# Antibody variants against an archaeal type I restriction enzyme R protein N-terminal domain-containing protein

The target is a type I restriction enzyme R protein N-terminal domain-containing protein from an archaeon, possibly a single domain of it.

Target sequence: MYNGTFTKAELENLINFCLQKLRRLDRYLLDEEVNERTITHKLAEYLQQQIPEFNVDCEYNRFKQRDIKDIVKRLELPKDNNNWDDTKLSPVIPDIIIHERGPHGKNILVIEVKKSSSSSSETLDRNKLIAFTTDPLNYELGLFLKIGLDNEDDIMDWYFHGARIN

Starting antibody Fv, numbered sequentially along each chain: VH: QVQLVQSGAEVKKPGASVKVSCKASGFTFTHVADHWVRQAPGQRLEWMGWIEPELGIDIYDAKFQGRVTITRDTSASTAYMELSSLRSEDTAVYYCARDVGNYMYRLVWGQGTLVTVSS VL: DIVMTQSPDSLAVSLGERATINCKSSQSLNPYGSILIPLAWYQQKPGQPPKLLIYWASTRRSGVPDRFSGSGSGTDFTLTISSLQAEDVAVYYCKQYQGYSTFGGGTKVEIK

Co-folded model of the target and the binder:
């Protein structure tokens, strides 16, 4: 029976289990330097299979407009002209969230995913985890996940209440 | 109105332990970090550690690892800090602090508890 | 561990004049170039717990007078009191809050 939330250790074990599954079933995606979005979507699929009582969503864009505007302002991102299209991804939208959909749902984990071979900046990813783990969205935990390739270890940096905790 | 009220001053001998309590009222947030900070007379503030036991998180400064235990009794809305193997340099005012909402930097502070360690 | 070093240890400033307090971290607090820098400034008066003034290096807490401002990035940070008032006599601490917290040594501000 579900007890209302996960500990950091339980989430870490869940993430590691799903990463092992990704390496076993989808090695081609890791080896072929494919788009991080492809890897992210497979990881989210495996996470969803393990926790059917929650919603695991990639690139979720149904946050309240007010809340996203506050985060965009806080991060000093370029303002959209209020023409935010559902088919376009805002740079503030997280890679993966674990939550209960709806106005009163729990916000459990926000995840930003990177490959170790990526040359792109981690700045926005880490700032998003800070912002999403504070008001107004109040995700219980945030995870910066850098998936190790070529014998590199995975990096897991955890966030709580707007601060990295490890 | 959020508030933290700490237990009264204590006098201890070297080698003893002290347990300071911190009762919270007016907090409605479900996941809060309980911090402990001390300040020896005329010295800087010294952060000791914080916990959030529902998420299974406890973080201690290495200086206090092994001597300090921070706990929470959720049903009594009370946090505790226990410091063992006391020495004279542990004489300080001990503060509890709790984050308000989801902001690690926004702390509500208790009034402080003087712990004096002397022979 | 991240060491926070404040300067000066004490500062005497005439009423209405500018007070400037510096804080240096042993490591960059925004190694990724972020604007959400985990640095805070606290004011502490004798016998009282600290009060938060500034967070994210430069964001003033609601209710803190406009004369207080924070700036800096990387390893070098500054708290400025643009026009010192009598009630600003206190010890000021910087604090980094990445992972665990580390306080600076404090800067005592007095009226000249």
């Amino acid at each position: 029976m579900y007890n209302g939330t996960f500990t950091k250790a339980e989430l870490e074990n869940l993430i590691n289990f799903c990463l092992q599954k990704l390496r076993r079933l989808d090695r081609y995606l890791l080896d072929e330097e494919v788009n991080e979005r492809t890897i992210t979507h497979k990881l989210a699929e495996y996470l969803q299979q393990q926790i059917p009582e929650f919603n695991v969503d990639c690139e979720y864009n149904r946050f309240k407009q007010r809340d996203i505007k506050d985060i965009v302002k806080r991060l000093e991102l370029p303002k959209d002209n209020n023409n935010w299209d559902d088919t376009k991804l805002s740079p503030v939208i997280p890679d993966i969230i674990i939550h209960e959909r709806g106005p009163h749902g729990k916000n459990i984990l926000v995840i930003e995913v990177k490959k170790s071979s990526s040359s792109s900046s981690e700045t926005l990813d880490r700032n998003k985890l800070i912002a999403f783990t504070t008001d107004p969205l109040n995700y219980e935990l945030g995870l910066f996940l850098k998936i190790g390739l070529d014998n590199e270890d995975d990096i897991m940096d955890w966030y709580f209440h707007g601060a990295r905790i490890n | 109105q959020v508030q933290l009220v700490q237990s009264g001053a204590e006098v201890k001998k070297p080698g003893a332990s002290v347990k300071v309590s911190c009762k919270a009222s007016g907090f409605t947030f479900t996941h809060v970090a309980d911090h402990w900070v001390r300040q020896a007379p005329g010295q800087r503030l010294e952060w000791m550690g914080w916990i959030e036991p529902e998420l299974g998180i406890d973080i201690y400064d290495a200086k206090f690892q092994g001597r300090v235990t921070i706990t929470r009794d959720t049903s009594a809305s009370t946090a505790y800090m226990e410091l063992s193997s006391l020495r004279s340099e542990d004489t300080a005012v001990y503060y509890c602090a709790r984050d308000v909402g989801n902001y690690m930097y926004r702390l509500v502070w208790g009034q402080g508890t003087l712990v004096t360690v002397s022979s | 561990d991240i060491v926070m070093t404040q300067s000066p240890d004490s500062l005497a400033v005439s009423l209405g004049e500018r007070a400037t307090i510096n804080c240096k971290s042993s490591q960059s607090l925004n190694p990724y170039g972020s604007i959400l820098i985990p640095l805070a400034w606290y004011q502490q008066k004798p016998g009282q717990p600290p009060k938060l003034l500034i967070y994210w290096a430069s964001t003033r807490r609601s209710g803190v007078p406009d004369r207080f401002s924070g700036s800096g990035s990387g390893t070098d940070f500054t708290l400025t009191i643009s026009s010192l008032q009598a009630e600003d006599v206190a010890v000021y601490y910087c604090k980094q809050y990445q992972g665990y917290s580390t306080f600076g040594g404090g800067t005592k501000v007095e009226i000249k």

All structures and binding changes described here are a computational model's predictions, not experimental observations.

## The light-chain loops and heavy-chain CDR-H2 and CDR-H3

Trial 1 makes the light-chain swap G33P, and predicted affinity decreases sharply from that of the starting design, which remains the reference (the best design so far). G33, in CDR-L1, only grazes target T123, and the proline variant cannot be placed reliably on the target. With so little contact to lose, the likely problem is the backbone: glycine allows conformations that proline's ring forbids.

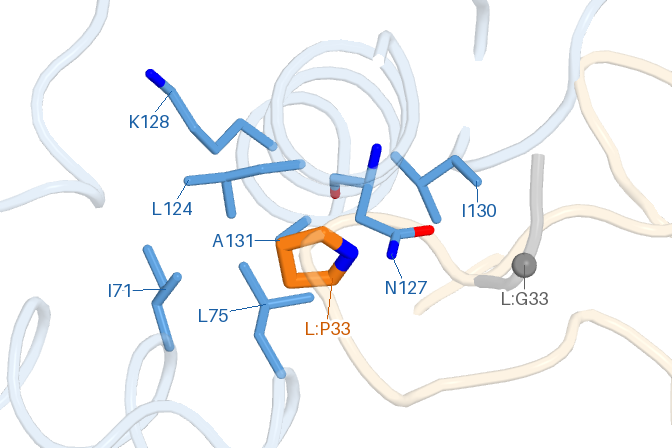
Light-chain G33P laid onto the reference pose near target L75, N127 and I130, with the old side chain gray, the new one orange and target residues blue. In every panel, a dashed line is a polar contact in that particular model; a bond that most other predictions lack is treated as absent in the text.

Trial 2, heavy-chain Y103S + light-chain Q98D, is expected to help. In CDR-H3, Y103 rests against target T134 and D135, whereas serine only skims H161. In CDR-L3, glutamine's marginal contact with target R164 gives way to a hydrogen bond from aspartate to that residue's backbone. Light-chain Y32 also gains a hydrogen bond to R164, while heavy-chain M104 loses its backbone bond to target H161. The gains around R164 may outweigh the losses, though the swaps are not tested separately. Both enter the new reference.

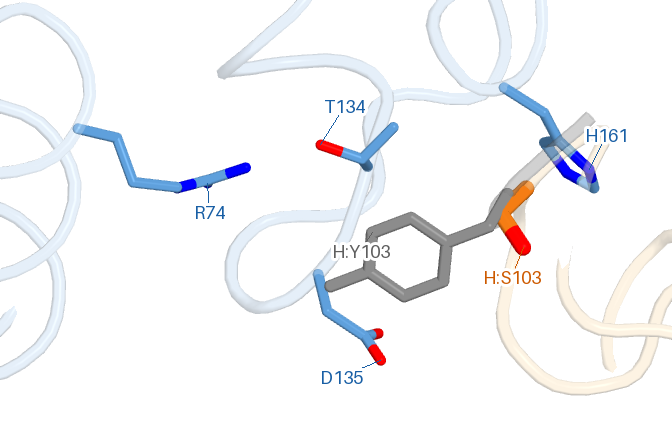
Heavy-chain Y103S beside target T134, D135 and H161.

In trial 3, light-chain S34V leaves predicted affinity about the same. Serine sits at the edge of contact with target T123 and N127, and valine fits more closely against N127. The closer fit brings no evident benefit, so the reference keeps serine.

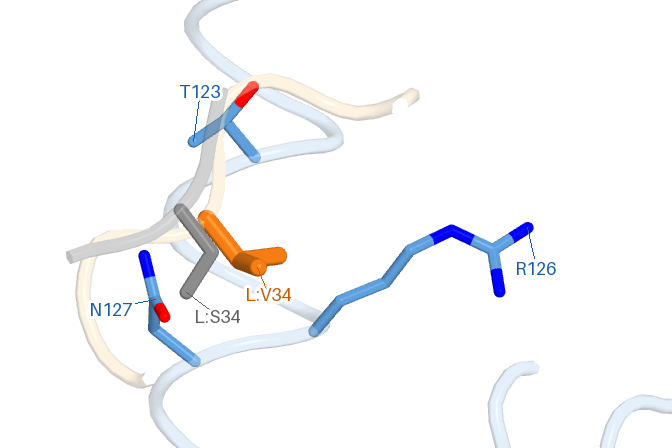
Light-chain S34V with target T123, R126 and N127.

Trial 4 introduces heavy-chain G56N + N102F, and the modelled interaction gets much weaker. G56, in CDR-H2, scarcely reaches target T7, but N102, in CDR-H3, lies against target N138 and H161 and hydrogen-bonds to both. The variant has no dependable bound structure. Phenylalanine's side chain cannot form those bonds, which is a plausible cause, although losing glycine could also strain CDR-H2. Neither swap is kept.

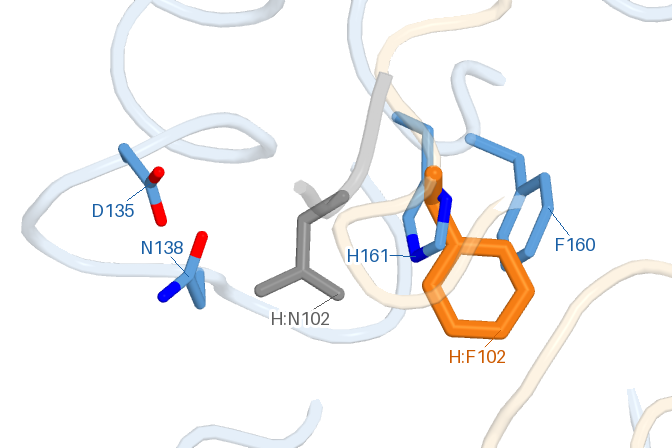
Heavy-chain N102F laid onto the reference pose near target D135, N138, F160 and H161.

Light-chain G99L, in trial 5, is computed to be roughly neutral. This CDR-L3 position bonds to target R164 backbone to backbone, which either residue can do. Leucine adds contact with target I165 and N166, but light-chain Y32 loses its hydrogen bond to R164, perhaps offsetting the gain. The reference stays as it is.

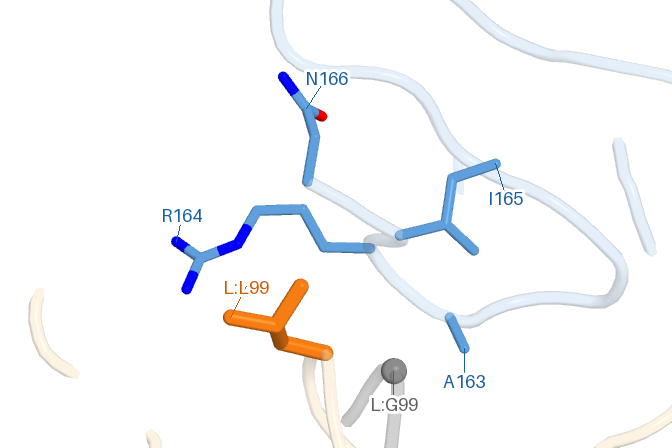
Light-chain G99L alongside target A163, R164, I165 and N166.

## CDR-L1 against the target's helices

Trial 6 tests light-chain L36M, with little change in the modelled interaction. Leucine lies against target L75 and I130, both hydrophobic helix residues. Methionine keeps I130, loses L75 and reaches R74, N127 and A131. Touching more residues need not mean a better fit, especially for a flexible side chain that loses freedom on binding. Leucine stays.

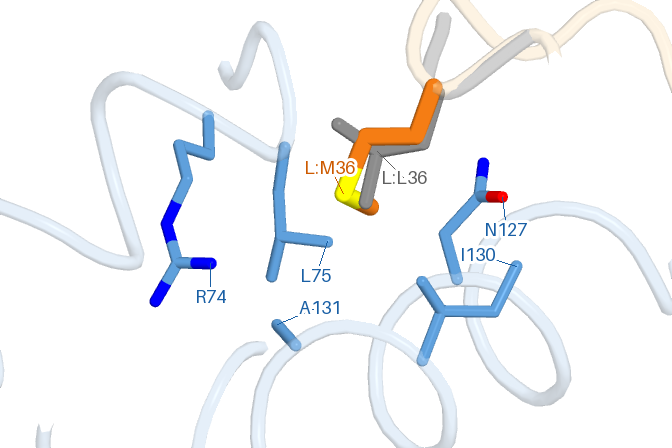
Light-chain L36M among target R74, L75, N127, I130 and A131.

Trial 7, light-chain Y32F + S34I, is expected neither to help nor to hurt. Removing the tyrosine hydroxyl costs the hydrogen bond to target R164, but the ring now leans on that arginine, and both the contact with R126 and the backbone hydrogen bond to T123 survive. Isoleucine settles against target N127, as valine does in trial 3. Added packing may balance the lost bond, and the pair is not carried forward.

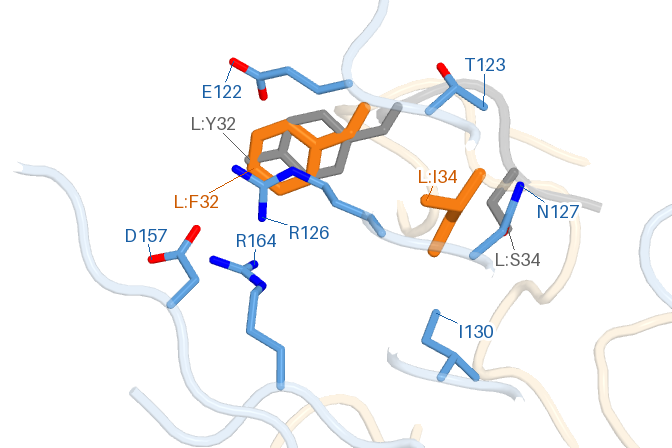
Light-chain Y32F + S34I with target T123, R126, N127 and R164.

With light-chain L36G in trial 8, predicted affinity decreases greatly. Glycine removes the side chain that covers target L75 and I130, and the variant's position on the target becomes uncertain. Since methionine is tolerated, the site seems to need hydrophobic bulk, although glycine may also loosen the loop. The reference is unchanged.

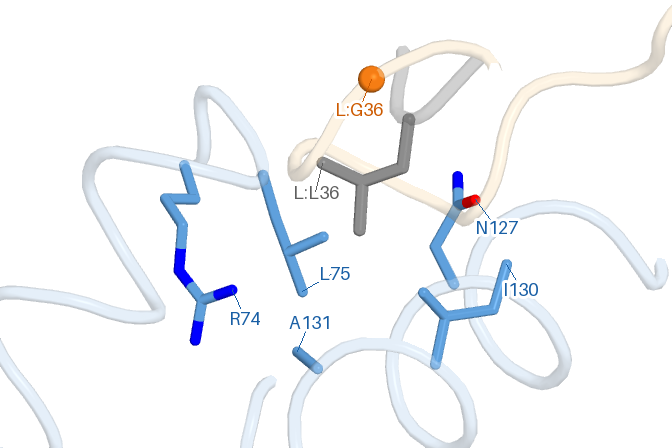
Light-chain L36G laid onto the reference pose near target R74, L75, N127 and I130.

## Acidic residues in CDR-L3 and CDR-H2

Trial 9, light-chain D98S, is computed to be unfavorable. Serine loses aspartate's hydrogen bond to the backbone of target R164, and the bond from light-chain Y32 to R164 disappears too. This single swap shows that position 98 matters to the prediction, perhaps because a carboxylate suits the positively charged arginine nearby. Aspartate is retained.

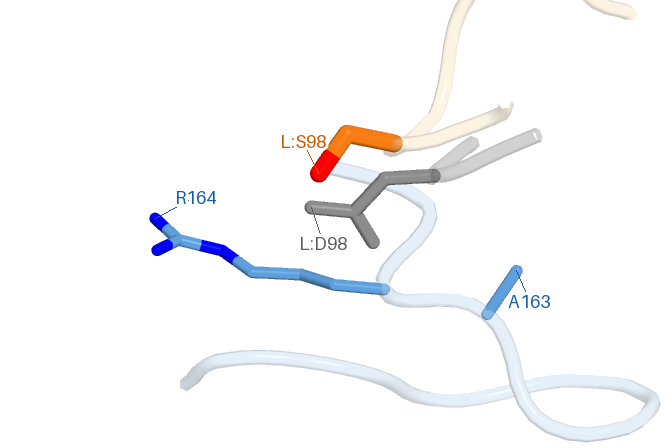
Light-chain D98S beside target A163 and R164.

Heavy-chain E54S follows in trial 10, and predicted affinity holds about level. Glutamate only brushes target F6 and T7, and serine only T7. Unlike light-chain D98, this acidic residue has no hydrogen bond to the target to lose, which may explain the tolerance. The swap is not adopted.

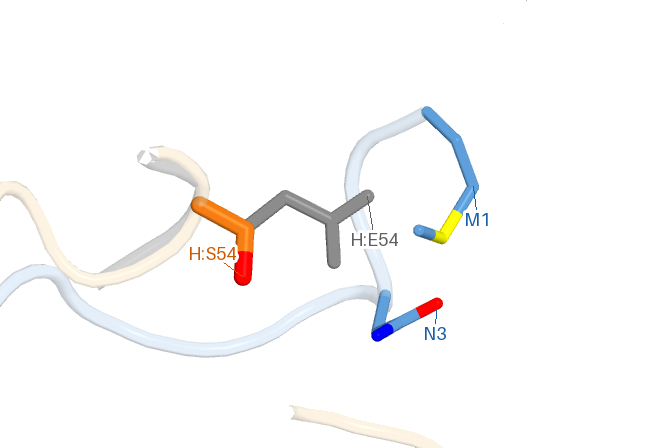
Heavy-chain E54S with target M1 and N3.

## CDR-L1 and the loops across the interface

Trial 11 combines light-chain S34P + L36I and is expected to hurt substantially. Proline makes no lasting contact with the target, while isoleucine keeps target L75 and I130 and adds N127. Light-chain W56 shifts from target I130 to R74, and light-chain Y32 loses its bond to R164. Proline may distort CDR-L1, or the β-branched isoleucine may fit poorly, and this trial cannot separate the two. Both are dropped.

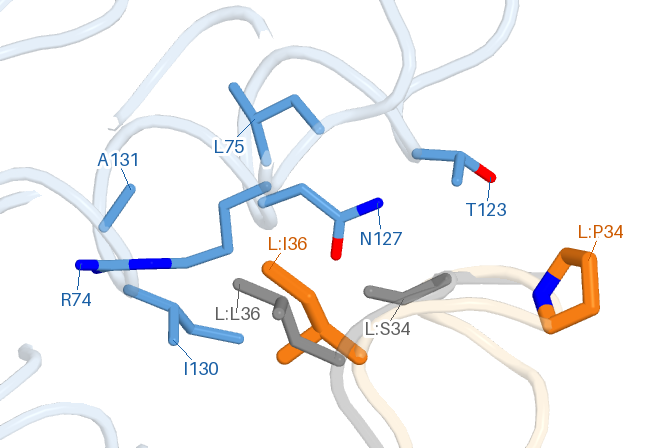
Light-chain S34P + L36I near target L75, T123, N127 and I130.

In trial 12, with light-chain L36F, the modelled interaction gets stronger. Phenylalanine preserves leucine's contacts with target L75 and I130 and extends to R74 and N127. Its broad, rigid ring probably covers this patch better than leucine or the flexible methionine, which gives up L75. The gain comes even though light-chain Y32 and D98 both lose their hydrogen bonds to target R164. This variant becomes the reference.

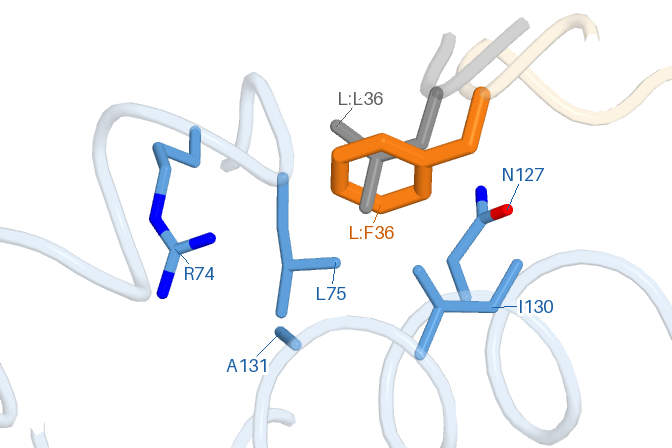
Light-chain L36F among target R74, L75, N127 and I130.

Trial 13, heavy-chain L55M + light-chain D98L, is computed to be strongly unfavorable. In CDR-H2, methionine keeps leucine's backbone bond to target K8 and its contacts with L141 and F160, and adds E140. At light-chain 98, both aspartate and leucine make only slight contact with target R164. The contacts therefore do not explain the result. Losing a negative charge near R164 would agree with trial 9, but methionine may share the blame. Neither swap is retained.

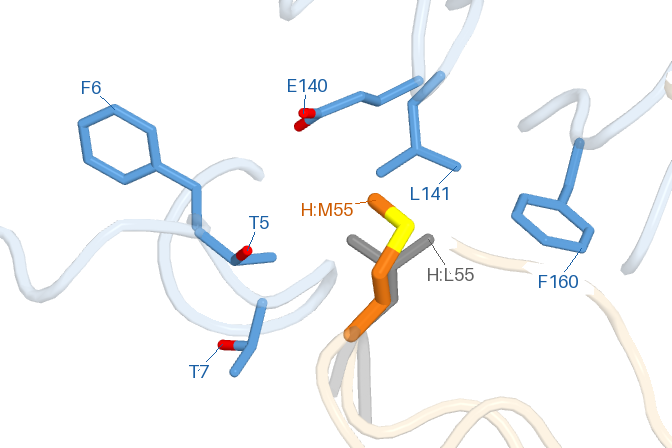
Heavy-chain L55M with target T7, E140, L141 and F160.

Trial 14 makes heavy-chain V32P + heavy-chain S103Y + light-chain S34V, and predicted affinity increases. In CDR-H1, proline, like valine, hardly meets target H161. The restored tyrosine again lies against target T134 and D135, and heavy-chain M104 recovers its backbone bond to H161. Light-chain V34 trades serine's hydrogen bond to target N127 for packing against R126 and N127, while light-chain I35 gains a backbone hydrogen bond to N127. S34V alone is neutral in trial 3, but on a different reference, so no single swap can take the credit. All three are kept.

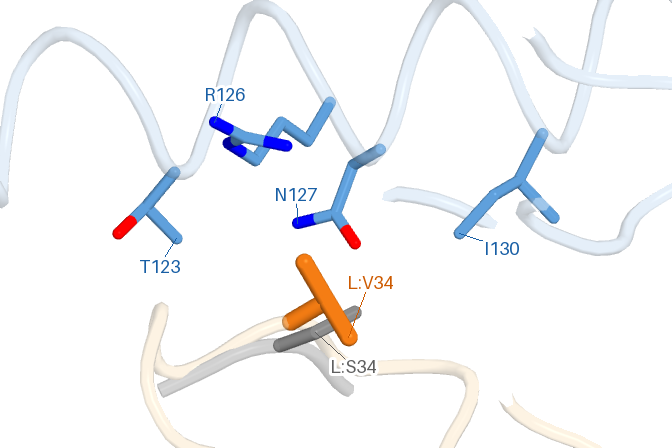
Light-chain S34V beside target T123, R126, N127 and I130.

## The whole interface

The trial 14 variant is the best overall, with a confidently modelled interface and much higher predicted affinity than the start. It differs from the start by heavy-chain V32P and light-chain S34V + L36F + Q98D.

Final sequence: VH: QVQLVQSGAEVKKPGASVKVSCKASGFTFTHPADHWVRQAPGQRLEWMGWIEPELGIDIYDAKFQGRVTITRDTSASTAYMELSSLRSEDTAVYYCARDVGNYMYRLVWGQGTLVTVSS VL: DIVMTQSPDSLAVSLGERATINCKSSQSLNPYGVIFIPLAWYQQKPGQPPKLLIYWASTRRSGVPDRFSGSGSGTDFTLTISSLQAEDVAVYYCKQYDGYSTFGGGTKVEIK

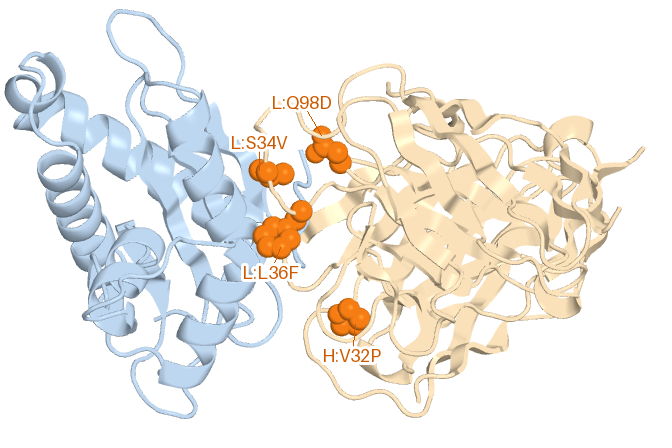
The final complex, with the target pale blue, the binder pale orange and side chains that differ from the start as orange spheres.

On the target's helices, the predictions favor a large hydrophobic side chain at light-chain 36, over target L75 and I130, with phenylalanine the best of those tried. Light-chain 34 accepts serine or a branched aliphatic residue beside target N127, and light-chain 32 appears to accept either tyrosine or phenylalanine against R126. Near target R164, they favor aspartate at light-chain 98, which forms a salt bridge in the final model, next to the backbone bond from light-chain G99.

In the favored design, heavy-chain W50, L55, I57, I59 and M104 supply hydrophobic surface around target F160 and I165, and heavy-chain Y103 covers T134 and D135. The polar heavy-chain residues H31, D99 and N102 supply hydrogen bonds around target N138, E140 and H161. None of these heavy-chain positions is varied alone, so their roles are inferred mainly from contacts.

The predictions argue against proline at light-chain 33, glycine at light-chain 36 and replacing light-chain D98. Less certainly, because the evidence comes from paired swaps, they also disfavor proline at light-chain 34 and a nonpolar ring in place of heavy-chain N102.